# Shaping an antibody interface against a DUF6894 protein

The starting design is an antibody Fv that sits against the strands and adjoining loops of a DUF6894 domain-containing protein from Mesorhizobium. All structures and outcomes described here are computed predictions, plausible but untested by experiment.

Target: MPVFFFDIQDGKTRSPDTEGTEYLGIAEAQADAIRMLVAIAQDEWHDGVKSALAVQVYDDKHRPVVAAKIDCAVTVYDGPLRAN

Starting design: VH: QVQLVESGGGVVRPGRSLRLSCAASGFTISNYDMNWVRQAPGKGLEWVAYISGTFGFIYYRDSVKGRFTISRDDSKNTLYLQMNSLRTEDTAVYYCAREKLIKPGLRVDEDDGEVWGLGTTVTVSS VL: DIVMTQSPLSLSVTPGEPASISCRSSQSLKEKYENIYLDWYLQKPGHSPQLLIYLVSNRASGVPDRFSGSGSGTEYTLKISRVEAEDVGVYYCMQTDGNTSTFGQGTKLEIK

Predicted structure:
């Protein structure tokens, strides 16, 4: 089975995968990349949105094959409604 | 040949603006994380701004936040630093730098190494 | 904000002798995904900075094996086993913590 490597970006820091993981194909690696981002966001963003989170997926020839990010945006409205 | 060439420096009065350019050649700028780093005369290095490759995430040192804007034009393969409301403490040589790309095994391949320009001088004085 | 303090600020070394430069952080540098984001740079006279060491202990491409990095917590060290004439310049440590990067103030290395 093909091996894929993940490089996590969290803020300005990058954490490249050292061992890689076997998958049936690129679609399965992509799905796991998305689950990975959601899990990290859930763990790190429980008190609010933090730094940017993304992942770059490489194949066994060191070629980038998938890039994914997770975003969350918050709008806070000023005070209660006024007479209008 | 991988190269970064900065331009747009000059002498300006406080409160004015300058736009620095950094033309990249020999590589695609959007594939790498990029930084602006400055060095005041006779002083050490100071990180200023960052833009990530694929998604363009942007971060600034606190002292320039709201005044400086980093941007990238992928069609021109060029990085920019728009510097507004300049202060005398912004006087420095400004370097454009391509960050190394660390791959699995904590390895940096020969073509993915860190690259610095020669810098462009910004002088803010009354 | 993390402050990086280098020691010594200036160093004069006889060629062939070892040199050691330390960098101390104002708080313990966080290990994130099993990495500590601490790098070392050399700026030779009249040149742009160049990367020597990344992630505490990994030599950049083309950097001689006489350069090594180590450390943890608040204390990090760059060692040169045998100083050569081309090693003159100013050495900087740099850390990255979340969204910002901070350099030490620099250590000037000269030949006696």
């Amino acid at each position: 089975m093909p091996v894929f490597f993940f490089d996590i970006q969290d803020g300005k820091t990058r954490s490249p995968d050292t061992e890689g993981t076997e998958y049936l194909g690129i679609a399965e690696a992509q799905a796991d990349a998305i689950r990975m981002l959601v899990a990290i966001a859930q763990d790190e963003w429980h008190d609010g949105v933090k730094s940017a989170l993304a992942v770059q997926v490489y194949d066994d020839k060191h070629r980038p094959v998938v890039a994914a990010k997770i975003d969350c945006a918050v709008t806070v409205y000023d005070g209660p409604l006024r007479a209008n | 040949q991988v190269q970064l060439v900065e331009s747009g420096g000059g002498v300006v009065r406080p409160g004015r603006s300058l736009r620095l350019s950094c033309a990249a050649s020999g590589f695609t700028i959007s594939n790498y994380d990029m930084n602006w780093v400055r060095q005041a005369p006779g002083k050490g290095l100071e990180w200023v701004a960052y833009i990530s490759g694929t998604f363009g995430f942007i971060y600034y040192r606190d002292s320039v936040k709201g005044r400086f804007t980093i941007s990238r034009d992928d069609s021109k393969n060029t990085l920019y630093l728009q510097m507004n409301s300049l202060r005398t403490e912004d006087t420095a040589v400004y370097y454009c730098a391509r960050e190394k790309l660390i791959k699995p095994g904590l390895r940096v391949d020969e073509d993915d190494g860190e690259v610095w320009g020669l810098g462009t001088t910004v002088t803010v004085s009354s | 904000d993390i402050v990086m303090t280098q020691s010594p600020l200036s160093l004069s070394v006889t060629p062939g002798e070892p040199a050691s430069i330390s960098c101390r952080s104002s708080q313990s540098l966080k290990e994130k995904y099993e990495n500590i984001y601490l790098d070392w740079y050399l700026q030779k006279p009249g040149h742009s900075p160049q990367l020597l060491i990344y992630l505490v202990s990994n030599r950049a491409s083309g950097v001689p094996d006489r350069f090594s990095g180590s450390g943890s917590g608040t204390e990090y060290t760059l060692k040169i086993s045998r100083v050569e004439a081309e090693d003159v310049g100013v050495y900087y440590c740099m850390q990255t913590d979340g969204n910002t990067s901070t350099f030490g103030q620099g250590t000037k290395l000269e030949i006696k």

Numbering runs sequentially along each chain and follows no antibody scheme. In CDR-H2, heavy Phe55 and Phe57 lie across the target strands around Ala54 and Lys69. Heavy Asp33 forms a salt bridge with target Arg14, and CDR-H3 reaches target Phe5 and Pro16. CDR-L1 follows the target stretch from Ile8 to Ser15, while both chains gather around target Lys12.

Each variant is built on the current lead, initially this design, and compared with it.

## 1. Heavy L101P

Heavy Leu101, in CDR-H3, only grazes target Tyr58. The predicted binding call for L101P is essentially no change, so the lead stays. Proline makes no lasting target contact, although nearby heavy Ile102 and Pro104 gain some. This side chain probably contributes little directly.

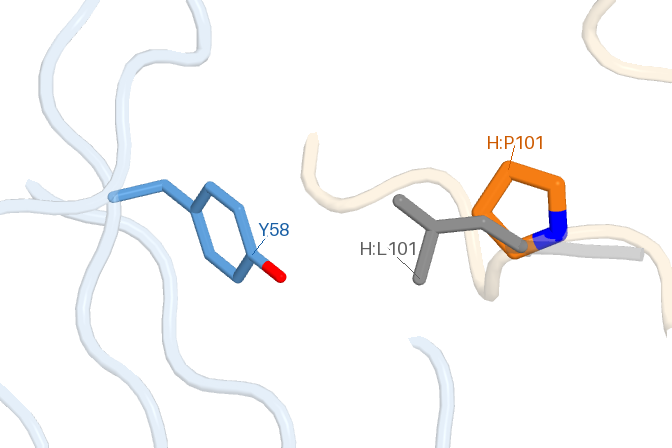
Heavy L101P beside target Tyr58, with the old side chain gray, the new one orange and the target blue. Here and below, any dashes link polar atoms that lie close in one sampled model; some don't hold up in repeat predictions, and the text doesn't count them.

## 2. Heavy N35W/F57Y and light T96L

Heavy Asn35 in CDR-H1 brushes target Lys12, and light Thr96 in CDR-L3 meets target Lys12 and Thr13. Heavy Phe57 covers target Gln9, Ala52, Ala54 and Lys69. According to the prediction, this variant binds far worse than the current lead, and it is dropped.

The tryptophan presses against target Lys12, and the leucine keeps threonine's partners. The tyrosine hydrogen-bonds to target Asp71 but leaves Gln9 and Ala54. Either that shift or crowding around Lys12 could be responsible.

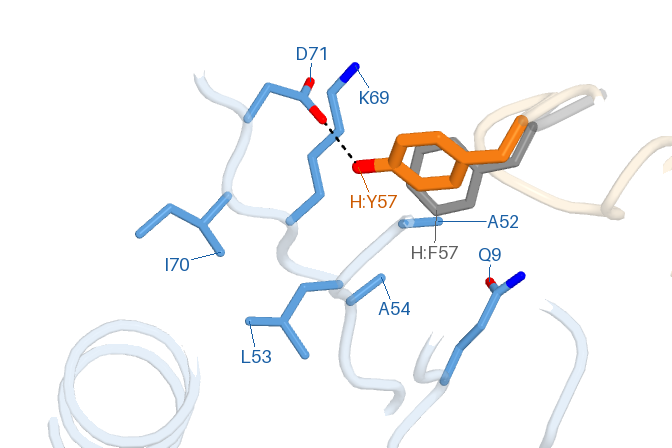
Heavy F57Y among target Gln9, Ala52, Ala54, Lys69 and Asp71.

## 3. Light N35H

Light Asn35, in CDR-L1, lies just within reach of target Ser15. With N35H, the binder is expected to hold the target about as strongly, and the replacement is not kept. Histidine rests more fully against Ser15, apparently too small an addition to matter.

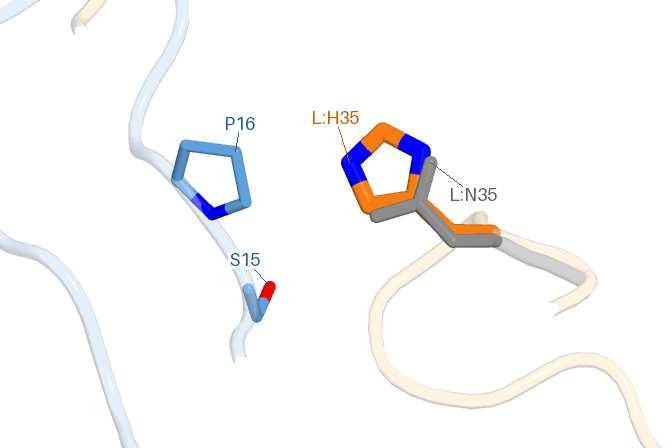
Light N35H next to target Ser15 and Pro16.

## 4. Light G98P

Light Gly98, in CDR-L3, shares a backbone hydrogen bond with target Lys12. The computed effect of G98P is favorable for binding, and this variant becomes the lead.

Proline preserves that bond and adds contact with target Asp10. Elsewhere, light Lys32 gains a salt bridge to target Glu44, while light Tyr33 loses its hydrogen bond to Asp10. The ring may help by supplying a contact surface that glycine lacks.

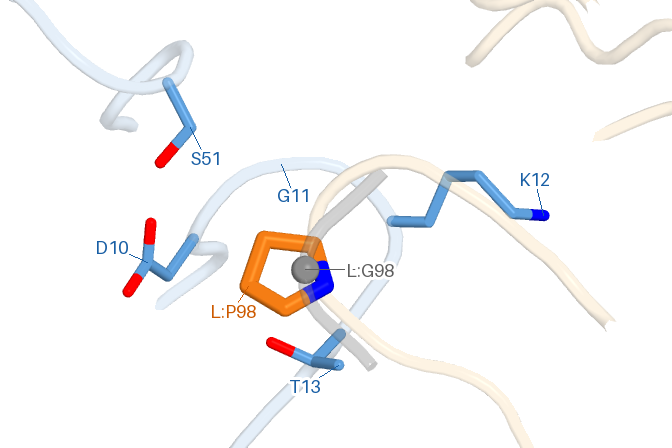
Light G98P with target Asp10, Gly11, Lys12 and Thr13.

## 5. Heavy D33Y/F57I/P104E

Heavy Asp33 in CDR-H1 pairs with target Arg14, heavy Phe57 covers the patch around target Ala54, and heavy Pro104 in CDR-H3 lies against target Phe5 and Tyr58. Per the model, these replacements probably impair recognition severely, and none is retained.

The variant cannot be placed reliably on the target, so its contacts are unknown. Removing a charge partner, an aromatic ring and a proline together offers several possible causes.

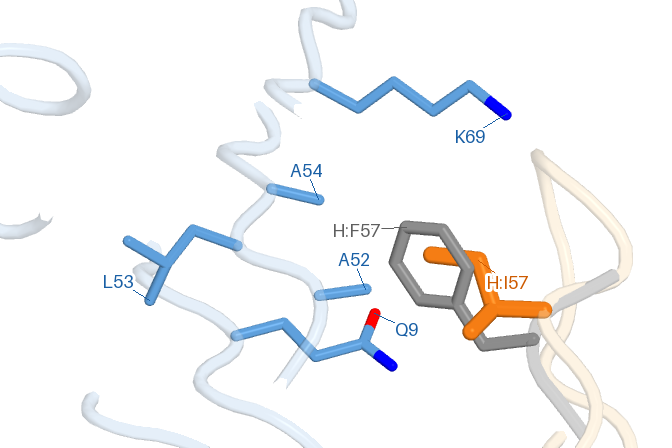
Heavy F57I shown with target Gln9, Ala52, Ala54 and Lys69.

## 6. Heavy P104A and light Y33Q/D97E

Heavy Pro104 contacts target Phe5 and Tyr58, light Tyr33 in CDR-L1 contacts target Ile8 and Ser15, and light Asp97 in CDR-L3 skims target Lys12 and Thr13. The combination weakens predicted binding and is set aside.

Alanine keeps only Phe5, glutamine keeps only Ser15, and glutamate remains peripheral. Lost packing is a reasonable explanation, though no single replacement can be blamed.

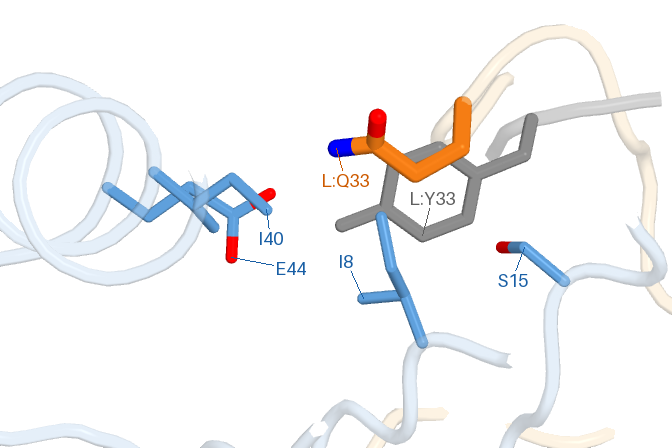
Light Y33Q near target Ile8, Ser15, Ile40 and Glu44.

## 7. Light Y37Q

Light Tyr37, in CDR-L1, leans on target Thr13 and Arg14 and hydrogen-bonds to the Arg14 backbone. The modelled binding call for Y37Q is a gain, and it joins the lead.

Glutamine retains the hydrogen bond and the Thr13 contact but gives up packing against Arg14. Heavy Leu106 also comes to touch target Thr18. An amide can evidently stand in for the hydroxyl, but the contacts do not clearly explain the gain.

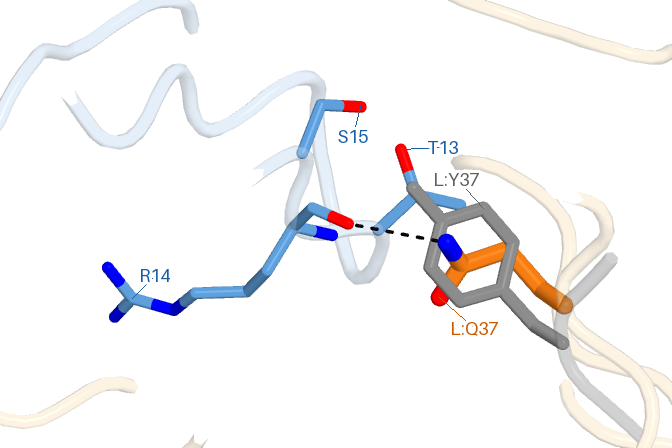
Light Y37Q alongside target Thr13, Arg14 and Ser15.

## 8. Light Q37Y/T96S/D97S

Light Gln37 engages target Thr13 and the Arg14 backbone. Light Thr96 rests on target Lys12, which light Asp97 only brushes. According to the prediction, this variant binds much like the current lead, which stays in place.

The restored tyrosine again lies against Arg14 and also hydrogen-bonds to target Ser15. Light Ser96 makes only faint contact, while light Ser97 bonds to Lys12 through its backbone. Since tyrosine alone fares worse than glutamine, the serines may be offsetting its cost.

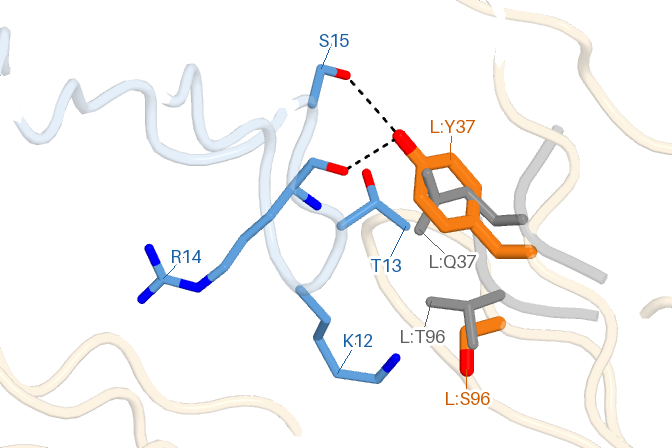
Light Q37Y/T96S with target Lys12, Thr13, Arg14 and Ser15.

## 9. Heavy P104Q

In the current lead, heavy Pro104 nestles among target Phe5, Tyr58 and His62. With P104Q, the binder is expected to bind less strongly, so proline stays.

Glutamine touches only Phe5, and neighboring heavy Gly105 loses its backbone hydrogen bond with target Asp17. Proline often fits well against aromatic rings, and its restricted backbone may also position the surrounding loop.

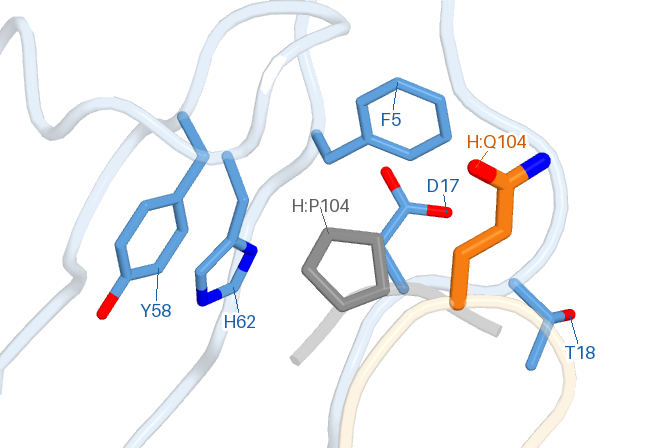
Heavy P104Q among target Phe5, Asp17, Tyr58 and His62.

## 10. Heavy D33E/F55Q/F57I

Heavy Asp33 pairs with target Arg14. Heavy Phe55 covers target Ala54, Ala67, Ala68 and Lys69, and heavy Phe57 extends that cover to target Gln9 and Ala52. The computed effect of this combination is strongly unfavorable for binding, and it is discarded.

Glutamate preserves the salt bridge, but glutamine merely grazes Gln9 and isoleucine retains only Ala52. Heavy Tyr50 also loses its hydrogen bond to Gln9. The missing rings are the likeliest cause, since an alanine-rich surface suits broad hydrophobic partners, but the variant does not isolate them.

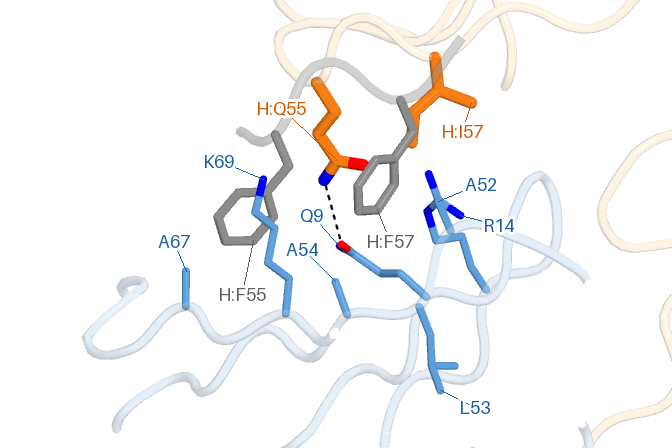
Heavy F55Q/F57I with target Gln9, Ala52, Ala54, Ala67 and Lys69.

## 11. Heavy I102K

Heavy Ile102, in CDR-H3, sits against target Pro16. Per the model, I102K probably impairs recognition, and isoleucine is kept. Lysine still reaches Pro16, while heavy Pro104 trades packing against target His62 for a hydrogen bond from its backbone. A flexible, charged side chain may suit the nonpolar Pro16 ring less well.

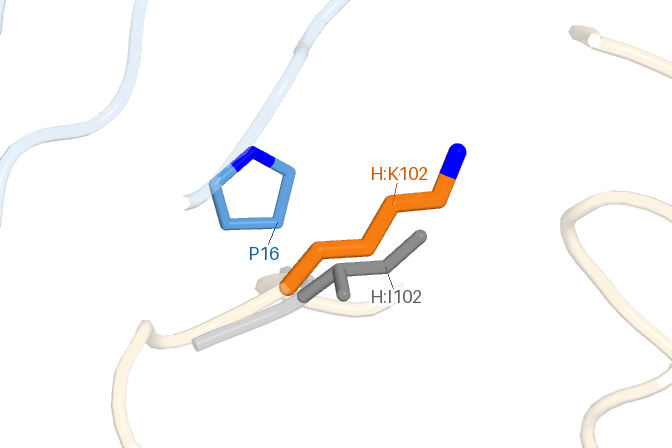
Heavy I102K beside target Pro16.

## 12. Light P98G

Light Pro98 now touches target Asp10 and Thr13 and shares a backbone hydrogen bond with target Lys12. Returning it to glycine weakens predicted binding, so the lead is unchanged.

Only the backbone bond survives at this position, and renewed contact between light Tyr33 and Asp10 apparently fails to compensate. This supports the value of having a side chain here.

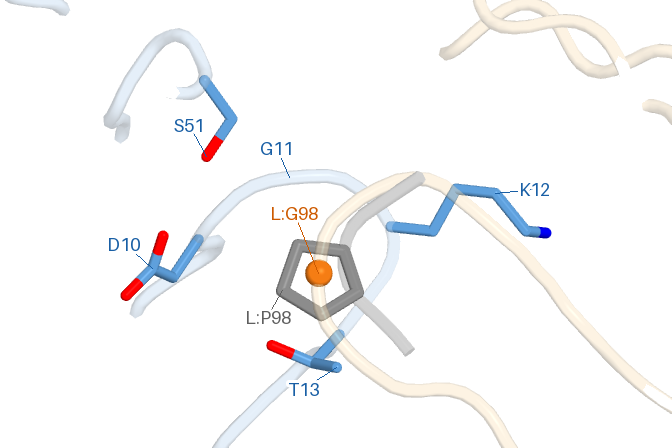
Light P98G with target Asp10, Lys12 and Thr13.

## 13. Heavy P104L

Leucine now replaces heavy Pro104, the partner of target Phe5, Tyr58 and His62. The predicted binding call for P104L is a large loss, and it is rejected.

Like glutamine, leucine keeps only Phe5 and costs heavy Gly105 its bond to target Asp17. Hydrophobicity alone seems insufficient, which points to proline's compact shape or backbone geometry.

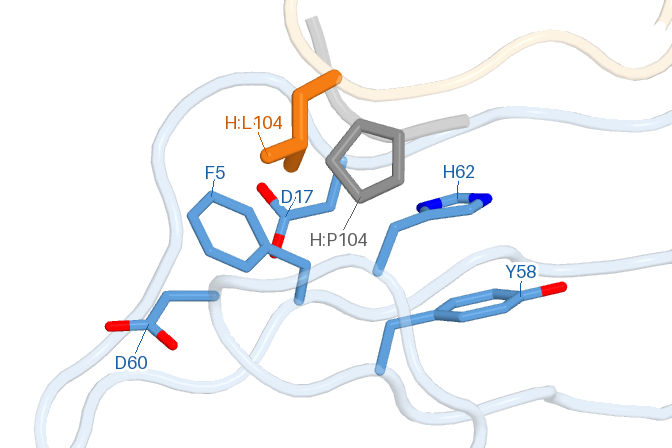
Heavy P104L near target Phe5, Asp17, Tyr58 and His62.

## 14. Heavy G105Q

Heavy Gly105, in CDR-H3, bonds backbone to backbone with target Asp17. The computed effect of G105Q is roughly neutral for binding, and it is not carried forward. Glutamine keeps the bond and reaches target Thr18. There appears to be room for a side chain, although this one earns little.

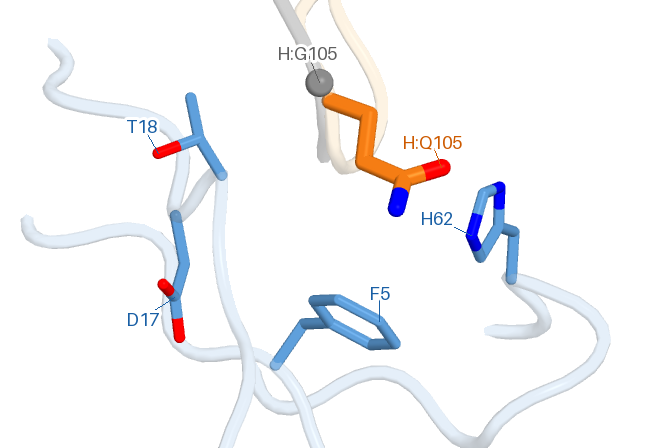
Heavy G105Q with target Phe5, Asp17 and Thr18.

## 15. Light P98Q

Light Pro98 meets target Asp10, Thr13 and the Lys12 backbone. Per the model, P98Q probably leaves recognition intact, and the lead keeps proline.

Glutamine preserves the backbone bond, lies against Asp10 and hydrogen-bonds to target Asp10 and Ser51. Because a flexible residue does about as well as proline, contact with Asp10 is a better explanation than rigidity alone for the advantage over glycine.

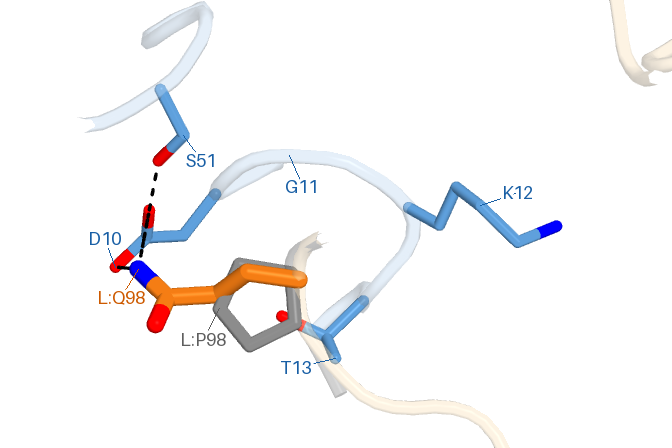
Light P98Q beside target Asp10, Lys12 and Ser51.

## 16. Heavy Y50V

Heavy Tyr50, in CDR-H2, hydrogen-bonds to target Gln9 and flanks target Lys12. Y50V weakens modelled binding and is dropped.

Valine still touches Lys12 but cannot supply the hydrogen bond. Heavy Phe57 also loses target Gln9 and Ala54, and heavy Tyr59 loses Lys12. The tyrosine at position 50 therefore seems to support its aromatic neighbors as well.

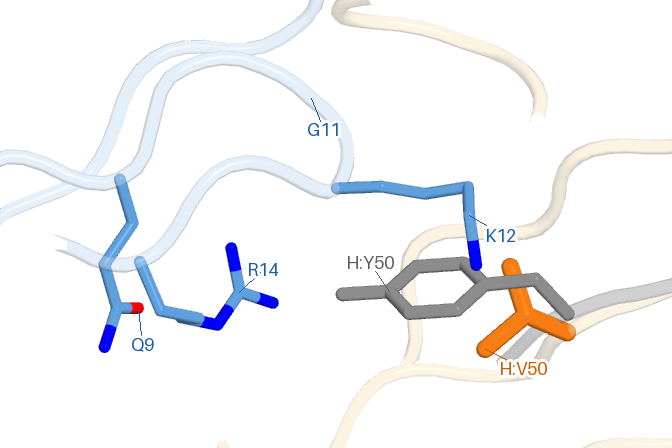
Heavy Y50V among target Gln9, Gly11, Lys12 and Arg14.

## 17. Heavy K103R/G105H and light N35F

In CDR-H3, heavy Lys103 rests on target Tyr58 and heavy Gly105 bonds to the target Asp17 backbone. Light Asn35 skims target Ser15 and Pro16. According to the prediction, this variant binds better than the current lead, and it takes over.

Arginine lies against target His62 and hydrogen-bonds to its backbone. Histidine keeps the Asp17 bond, contacts target Phe5 and Thr18, and bonds to the Thr18 backbone. Phenylalanine covers Ser15 and Pro16, and light Leu55 also reaches Pro16. Broader coverage plausibly explains the gain, but the credit cannot be divided among the replacements.

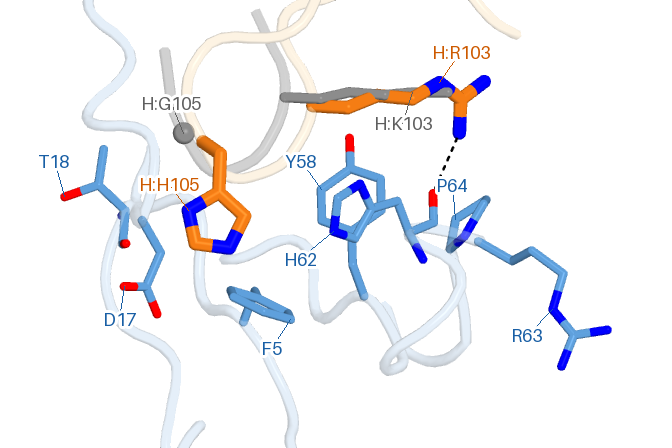
Heavy K103R/G105H with target Phe5, Asp17, Thr18, Tyr58 and His62.

## The resulting design and what the target favors

The best design overall is variant 17, which carries heavy K103R/G105H and light N35F/Y37Q/G98P. Its predicted binding is far better than that of the starting design, and its interface is modelled with confidence.

Final design: VH: QVQLVESGGGVVRPGRSLRLSCAASGFTISNYDMNWVRQAPGKGLEWVAYISGTFGFIYYRDSVKGRFTISRDDSKNTLYLQMNSLRTEDTAVYYCAREKLIRPHLRVDEDDGEVWGLGTTVTVSS VL: DIVMTQSPLSLSVTPGEPASISCRSSQSLKEKYEFIQLDWYLQKPGHSPQLLIYLVSNRASGVPDRFSGSGSGTEYTLKISRVEAEDVGVYYCMQTDPNTSTFGQGTKLEIK

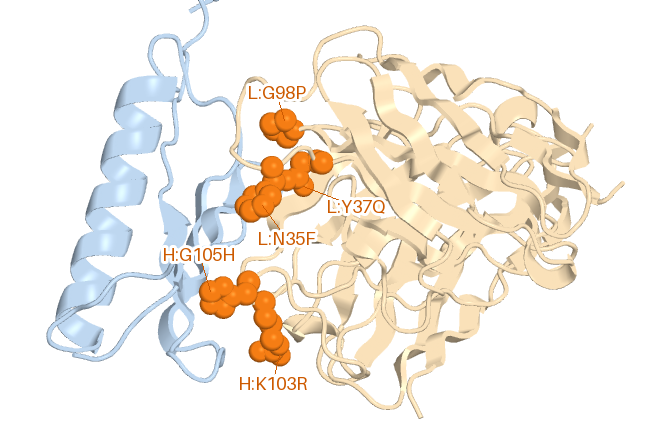
The whole final complex, with the target pale blue, the binder pale orange and the side chains that differ from the start as orange spheres.

The predictions favor aromatic cover over the target strands. That means phenylalanines at heavy 55 and 57 and a tyrosine at heavy 50 that bonds to target Gln9. The best design also keeps an acid at heavy 33 opposite target Arg14. Of these positions, only heavy 50 is tested alone.

In CDR-H3, the predictions favor nonpolar isoleucine at heavy 102 against target Pro16, and proline at heavy 104 among the target's aromatic rings. Heavy Arg103, heavy His105 and light Phe35 are favored as a group that extends the surrounding contacts.

Along target Asp10 to Arg14, the favored light-chain residues preserve hydrogen bonds to the target backbone. These are glutamine at light 37 and, at light 98, a proline or glutamine that also reaches Asp10.

The predictions argue against glycine at light 98, lysine at heavy 102, valine at heavy 50 and replacing heavy Pro104. With less certainty about the individual causes, they also disfavor stripping the CDR-H2 phenylalanines or adding bulk around target Lys12.